# Substitutions in a nanobody directed at a fungal nucleic acid-binding protein

The starting design was a 124-residue nanobody (VHH) modelled against a nucleic acid-binding protein from Agaricomycotina.

Target: MFSSARHAFARAPRRAFSTTSTRAYDVSKLILIGRLGKDPEVRTTKSDKEYASYTVATTNYPPPPPNPDGSRQEAGTTWHNIICFNPNQTNYLRTLQKGAQVYVEANFELRDPDPSADPSSAQAQRQIFLRHETIRVIRQAPSHSETQE

Starting design: EVQLLESGGGEVQPGGSLRLSCAASGFTISSSSTSWYRQAPGKQREWVSTIFSNGRTKYAESVKGRFTISRDNAKNTLYLQMSSLRAEDTAVYYCAKPSDELTPFTNLEDSLYWGQGTLVTVKP

This is the structural model for those sequences.
Amino acid sequence: MFSSARHAFARAPRRAFSTTSTRAYDVSKLILIGRLGKDPEVRTTKSDKEYASYTVATTNYPPPPPNPDGSRQEAGTTWHNIICFNPNQTNYLRTLQKGAQVYVEANFELRDPDPSADPSSAQAQRQIFLRHETIRVIRQAPSHSETQE
Amino acid sequence: EVQLLESGGGEVQPGGSLRLSCAASGFTISSSSTSWYRQAPGKQREWVSTIFSNGRTKYAESVKGRFTISRDNAKNTLYLQMSSLRAEDTAVYYCAKPSDELTPFTNLEDSLYWGQGTLVTVKP
Repeated sequence: MFSSARHAFARAPRRAFSTTSTRAYDVSKLILIGRLGKDPEVRTTKSDKEYASYTVATTNYPPPPPNPDGSRQEAGTTWHNIICFNPNQTNYLRTLQKGAQVYVEANFELRDPDPSADPSSAQAQRQIFLRHETIRVIRQAPSHSETQE
Repeated sequence: EVQLLESGGGEVQPGGSLRLSCAASGFTISSSSTSWYRQAPGKQREWVSTIFSNGRTKYAESVKGRFTISRDNAKNTLYLQMSSLRAEDTAVYYCAKPSDELTPFTNLEDSLYWGQGTLVTVKP
């Protein structure tokens, strides 16, 4: 058994894909409507491939119950970090800015934690990985003059 | 129909200046983000600069301090003022704007409208 993975190439994963007459695709997807937390960032990998990252803020529901004195507790915010590997979509993401309201679809995966992580840290938990599929602008970012009043 | 038409390219000596123009039609330039990209021979298209609808600007690190993006809303035109030009700035320069419409075809790999480009050559 010697470097067999190269010639045994993929065991033809396309054959398994082509045989699913009752189920063409599994779906694992997160759908978001929220606001961009910052301008999307575009970076370059070591192999000169571009990728983008962006964050969508959503308000948690339901809001927490009122405090014992009757005052309201603010609803929490979830910050979703999303990665886009498609170069044409990264160019589109460059046109967006913080504060835009967006509709997003992302592939949802759980990744195993780093085995060297401190067991009491957040890094020891399974990590959510969101891979960009679709974005649509619902409402443009407010102008700076609107936000400064 | 959205159209973007670049002009102002040409040959220039190192250290020289050029001003590129992109005449826009089919949309109001102040209502959209608009950007400049460039593509050198044998290289992938590279982002250069963006002006957002609210007037904020951003630049690639390679051009900061040398290039200025601007627009003239009355003429519906985007500009790129280039100065201190170097040989590595030689490329075809394109302007671009995002699609405003979501259609069944927005799943295509290109969600931007592009111009045809204008060639800038900085002589060695």

All structures and outcomes described here were computed, not measured. Numbering runs sequentially along each chain rather than by an antibody scheme.

The binder sat across a target helix and its neighbouring loops. On the helix, binder Y37 lay against N91, W47 against R94 and S33 against T95, while CDR3 residues P98, E109, S111 and L112 covered N88, N91, Y92 and T95. In CDR2, F52 rested on target T95 and Q97, and R56 and K58 formed salt bridges with target D39. Each candidate was built on, and compared with, the best design so far, termed the template.

(1) Predicted affinity for the K58→Y/L108→I/S111→Y candidate fell sharply. In the template, K58 paired with target D39, L108 grazed Q89 and S111 lay against Y92. The candidate could not be placed reliably. Loss of the charge pair and crowding at the helix were both plausible causes, but could not be separated.

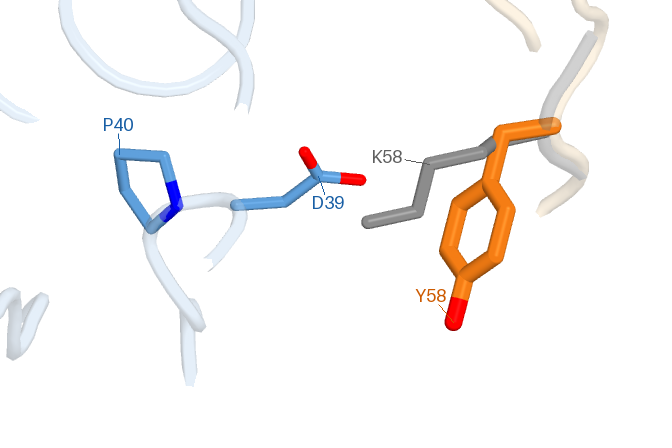
K58→Y near target D39 and P40, overlaid on the template's pose, with the old side chain gray, the new one orange and target residues blue. These views use one predicted model apiece and draw its polar contacts as dashes; the text goes by what most predictions agree on, which may be fewer bonds.

(2) Modelled binding deteriorated after L112→F. The leucine had packed against target N91 and Y92, and no dependable pose emerged with phenylalanine. Both side chains are hydrophobic, so the larger, flatter ring probably fitted this part of the helix less well.

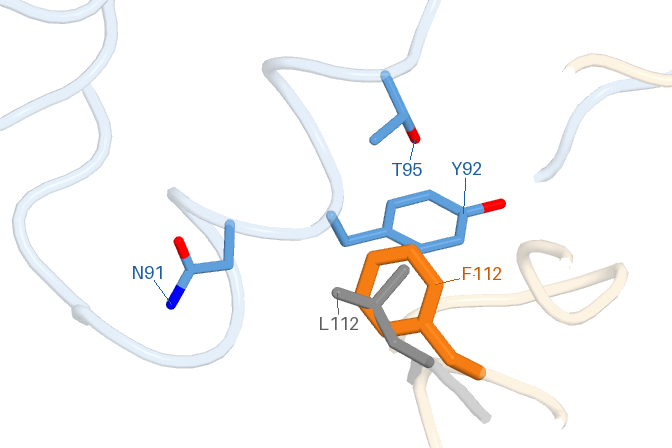
L112→F beside target N91, Y92 and T95.

(3) With F52→W/S111→V in place, the binder underperformed the template in the predictions. F52 had covered target T95 and Q97, and S111 had touched Y92; the new contacts were uncertain. Tryptophan adds bulk and valine replaces a small polar group with a branched nonpolar one, so either could have disturbed a close fit.

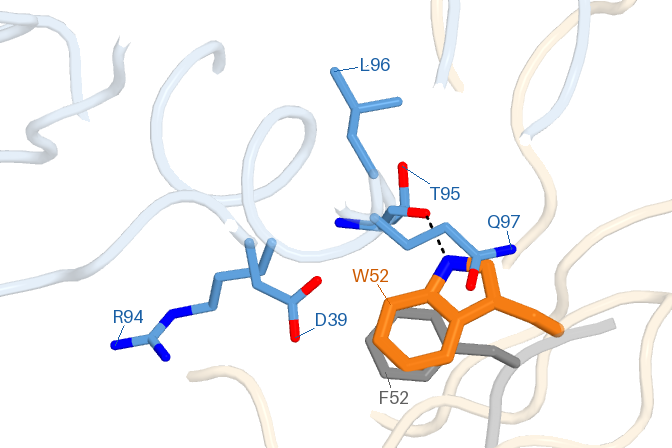
F52→W with target D39 and R94 to Q97.

(4) S33→Y/R56→H sent computed binding far below the template's. S33 had hydrogen-bonded to the backbone of target T95, while R56 had engaged D39 and Q97. The candidate's position was unresolved. Tyrosine may have been too large for the serine's site, and histidine, shorter and mostly neutral, would be a poor replacement for arginine opposite an aspartate.

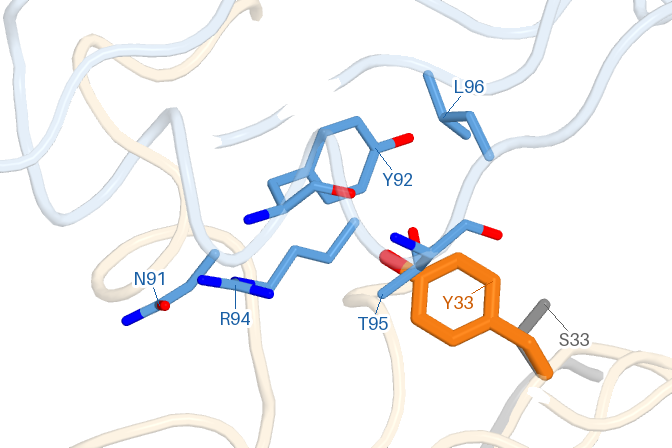
S33→Y overlaid on the template's pose, near target N91, Y92 and R94 to L96.

(5) The S32→A/L102→D/L112→F form was predicted to perform far worse than the template. S32 had no persistent contact, L102 had leaned on target R136, and L112 on N91 and Y92. Although aspartate might have paired with R136, no credible complex was obtained. The loss exceeded that from L112→F alone, suggesting an added cost from at least one other substitution.

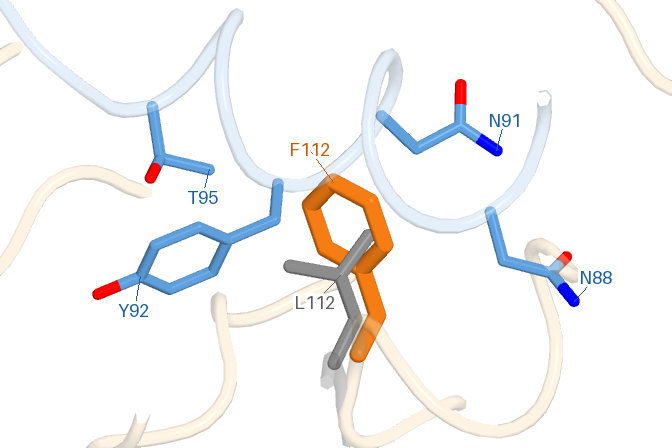
L112→F overlaid on the template's pose, near target N88, N91, Y92 and T95.

(6) After L102→W/T103→G, the complex was expected to form more readily. W102 kept the leucine's contact with target R136 and also reached target Y103, whereas binder position 103 made no lasting contact before or after. The pose shifted, and binder E109 lost its packing on N88. The broader ring or the more flexible glycine backbone could have been responsible. This candidate became the template.

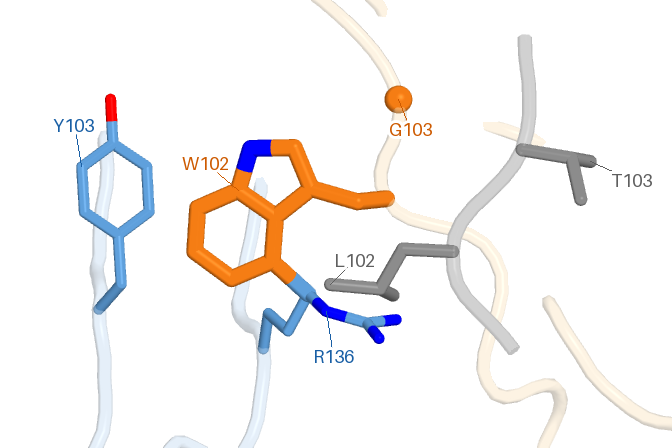
L102→W/T103→G with target Y103 and R136.

(7) Predicted affinity for F52→Y/N54→L/D110→Y dropped steeply. F52 had rested on target T95 and Q97, N54 had brushed Q97 and P142, and D110 had lain against N88. Without a trustworthy pose the cause remained open, although the more hydrophobic residues at 54 and 110 may have suited these largely polar surroundings poorly.

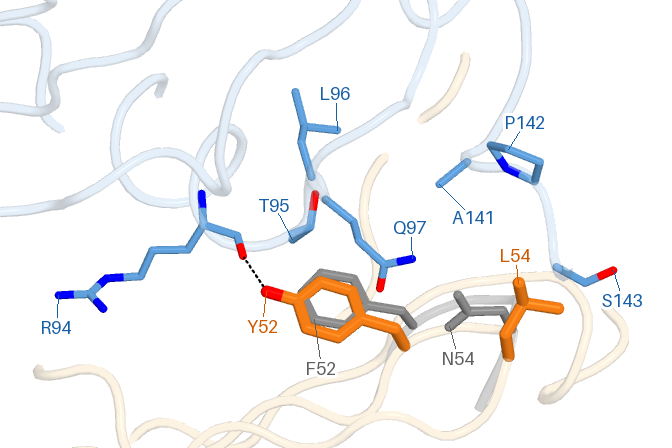
F52→Y/N54→L with target R94 to Q97 and A141 to S143.

(8) Modelled binding deteriorated greatly after D100→N/N107→D/L112→F, and the binder's placement was uncertain. Of the replaced residues, only L112 had consistently touched the target, at N91 and Y92. Phenylalanine there had already been unfavourable alone, making it the likeliest contributor.

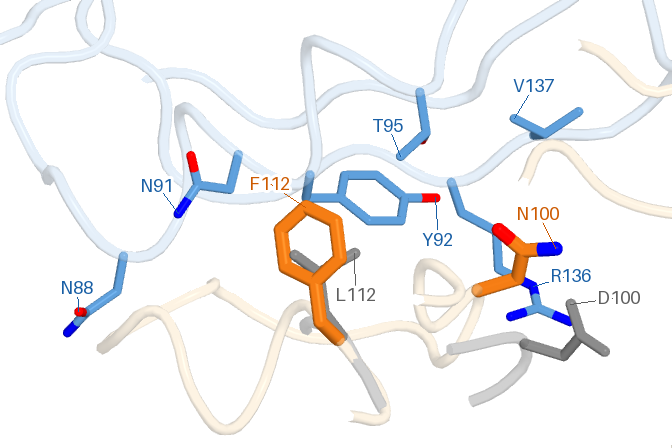
L112→F/D100→N overlaid on the template's pose, near target N88, N91, Y92, T95, R136 and V137.

(9) With N54→L/E109→T/S111→T, the binder was predicted to underperform the template. N54 had only skimmed target Q97 and P142, as had E109 at N88, while S111 packed against Y92. No reliable new contacts could be assigned. Threonine retains a hydroxyl, but its extra methyl group may have crowded Y92; this effect was not isolated.

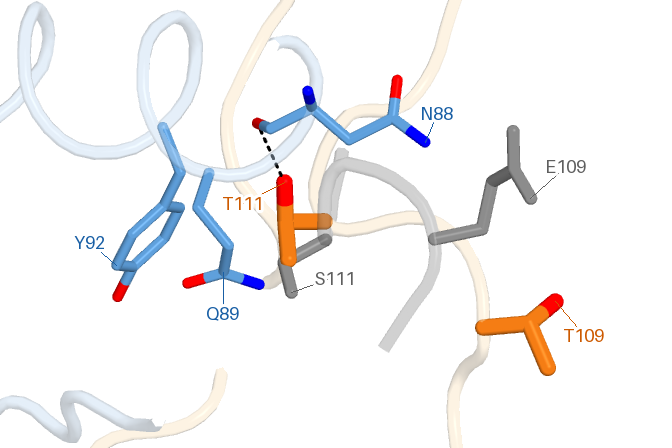
S111→T/E109→T with target N88, Q89 and Y92.

(10) S33→I left computed binding far below the template's, with no well-defined pose. Serine had both nestled against target T95 and bonded to its backbone. Isoleucine is larger and lacks a hydroxyl. Together with the earlier tyrosine candidate, this pointed to a need for a small polar residue.

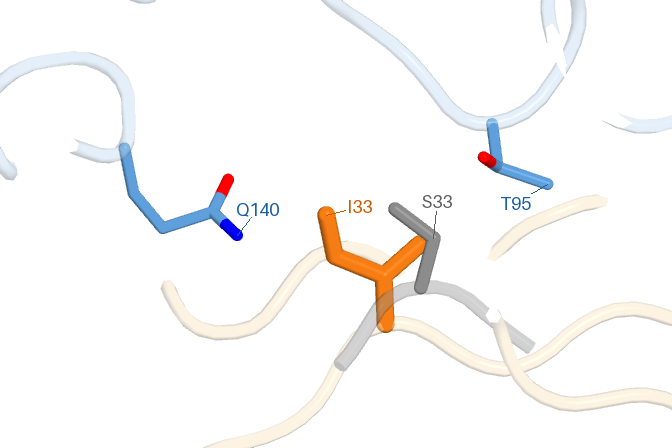
S33→I with target T95 and Q140.

(11) The D100→N/F105→T/N107→D form performed better than the template in the predictions. None of the original residues had made steady contact. In a shifted pose, the backbones of N100 and D107 hydrogen-bonded to target Y92 and N88, respectively, while T105 stayed off the interface. These main-chain contacts suggested that CDR3 had settled differently. D100→N/N107→D had also appeared in candidate 8, which strengthened the case against L112→F, although F105→T might have supplied the benefit here. All three substitutions were carried forward.

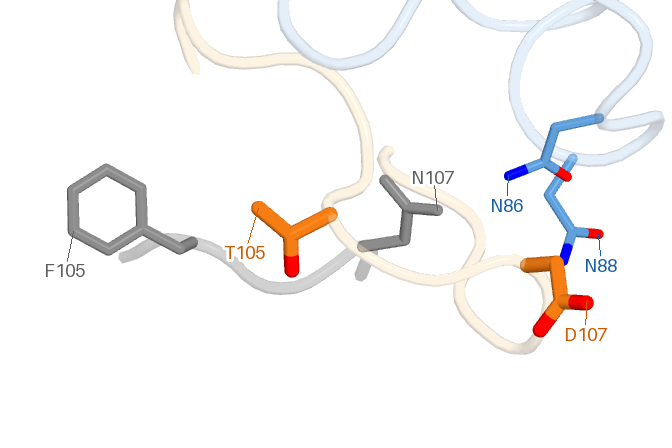
F105→T/N107→D near target N86 and N88, with the earlier binder overlaid on the new pose.

(12) After S111→L, the complex was expected to form much less readily. Leucine still touched target Y92, as serine had, but the binder moved. The larger side chain probably could not be accommodated without displacing the interface, consistent with the losses in candidates carrying tyrosine, valine or threonine here.

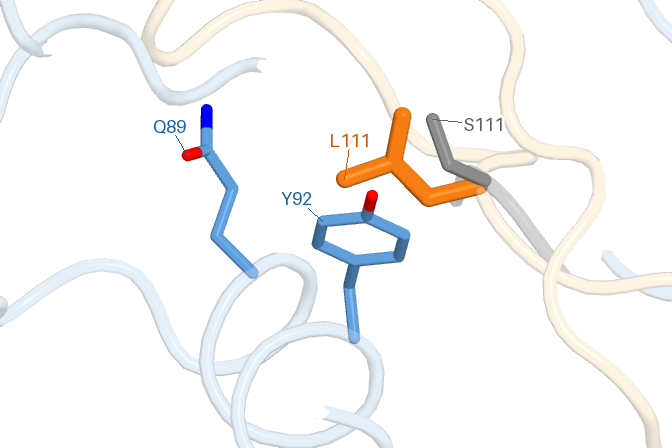
S111→L near target Q89 and Y92, with the earlier binder overlaid on the new pose.

(13) Predicted affinity for the W102→L reversion rose. Tryptophan had packed against target Y103, T134 and R136; leucine instead formed a main-chain hydrogen bond with the backbone of V137. The backbone of binder G103 gained bonds to target Y92 and R136, and D107 bonded to Q89, while packing of Y37 on N91 and N54 on S143 was lost. The smaller side chain apparently let the remodelled loop approach the target strand. Glycine may therefore have been the useful part of candidate 6, though it was never introduced alone. This candidate became the template.

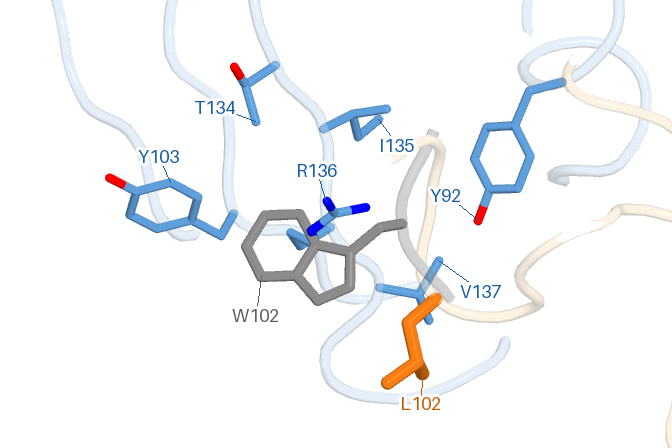
W102→L with target Y92, Y103 and T134 to V137.

(14) Modelled binding deteriorated severely after T57→I/G103→D. Position 57 had no steady contact in either form, but D103 lacked the glycine's backbone bonds to target Y92 and R136. As the pose shifted, binder E101, L102 and P104 lost their respective contacts with Y92, V137 and Q89, although Y37 and N54 regained their packing. Aspartate probably disrupted a loop conformation that glycine allowed, but a contribution from T57→I could not be excluded.

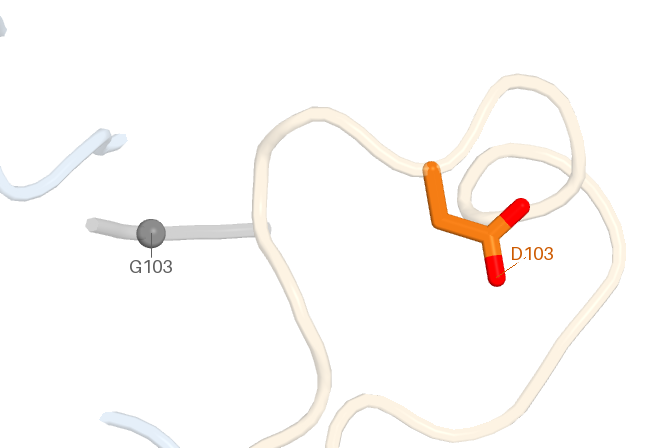
G103→D with the earlier binder overlaid on the new pose.

(15) With P98→Q in place, the binder fell far short of the template in the predictions. Glutamine retained proline's packing on target Y92 and T95 and added hydrogen bonds to T95 and Q140. The pose moved, bringing binder Y37 onto N91 and S53 onto Q140, but breaking the bonds from R56 to Q97, E101 to Y92 and L102 to V137. The local gains apparently did not offset these losses, and proline's rigidity may have helped to position CDR3.

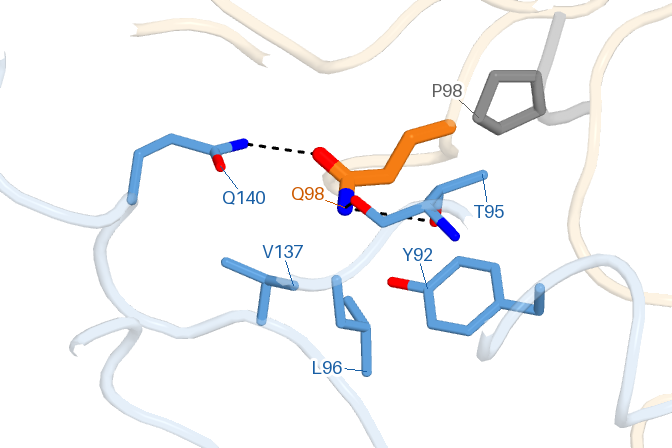
P98→Q with target Y92, T95, L96, V137 and Q140.

The best design was candidate 13, which differed from the start by D100→N/T103→G/F105→T/N107→D. Its predicted binding was far better than the starting design's, and its interface was modelled with confidence.

Final design: EVQLLESGGGEVQPGGSLRLSCAASGFTISSSSTSWYRQAPGKQREWVSTIFSNGRTKYAESVKGRFTISRDNAKNTLYLQMSSLRAEDTAVYYCAKPSNELGPTTDLEDSLYWGQGTLVTVKP

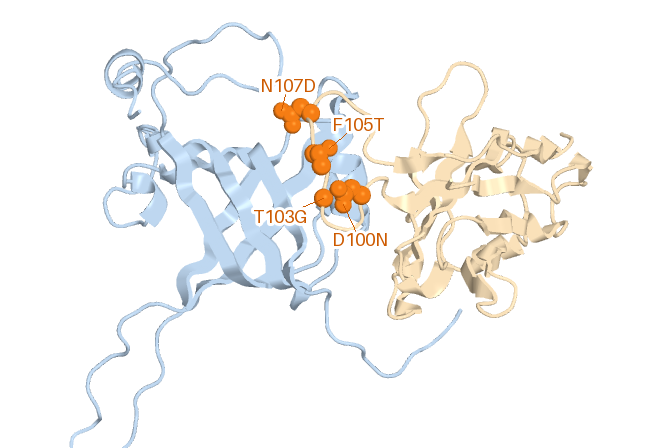
The final complex, with the target pale blue, the binder pale orange and side chains that differ from the start as orange spheres.

Overall, the predictions favoured a close fit along the target helix from N88 to T95: small, hydrogen-bonding serines at binder positions 33 and 111, proline at 98 and leucine at 112. Aromatic W47 and F52 covered target R94 to Q97, and positively charged R56 and K58 faced D39, though none of these was tested alone. The gains came from CDR3, where leucine at 102 and glycine at 103 accompanied backbone bonds to target Y92, R136 and V137, and D107 offered a polar partner to Q89. The predictions argued against added bulk at 33, 111 or 112 and, less directly, against removing the charges opposite D39 or the glycine at 103. New side-chain contacts were unfavourable when they came at the expense of the CDR3 backbone bonds.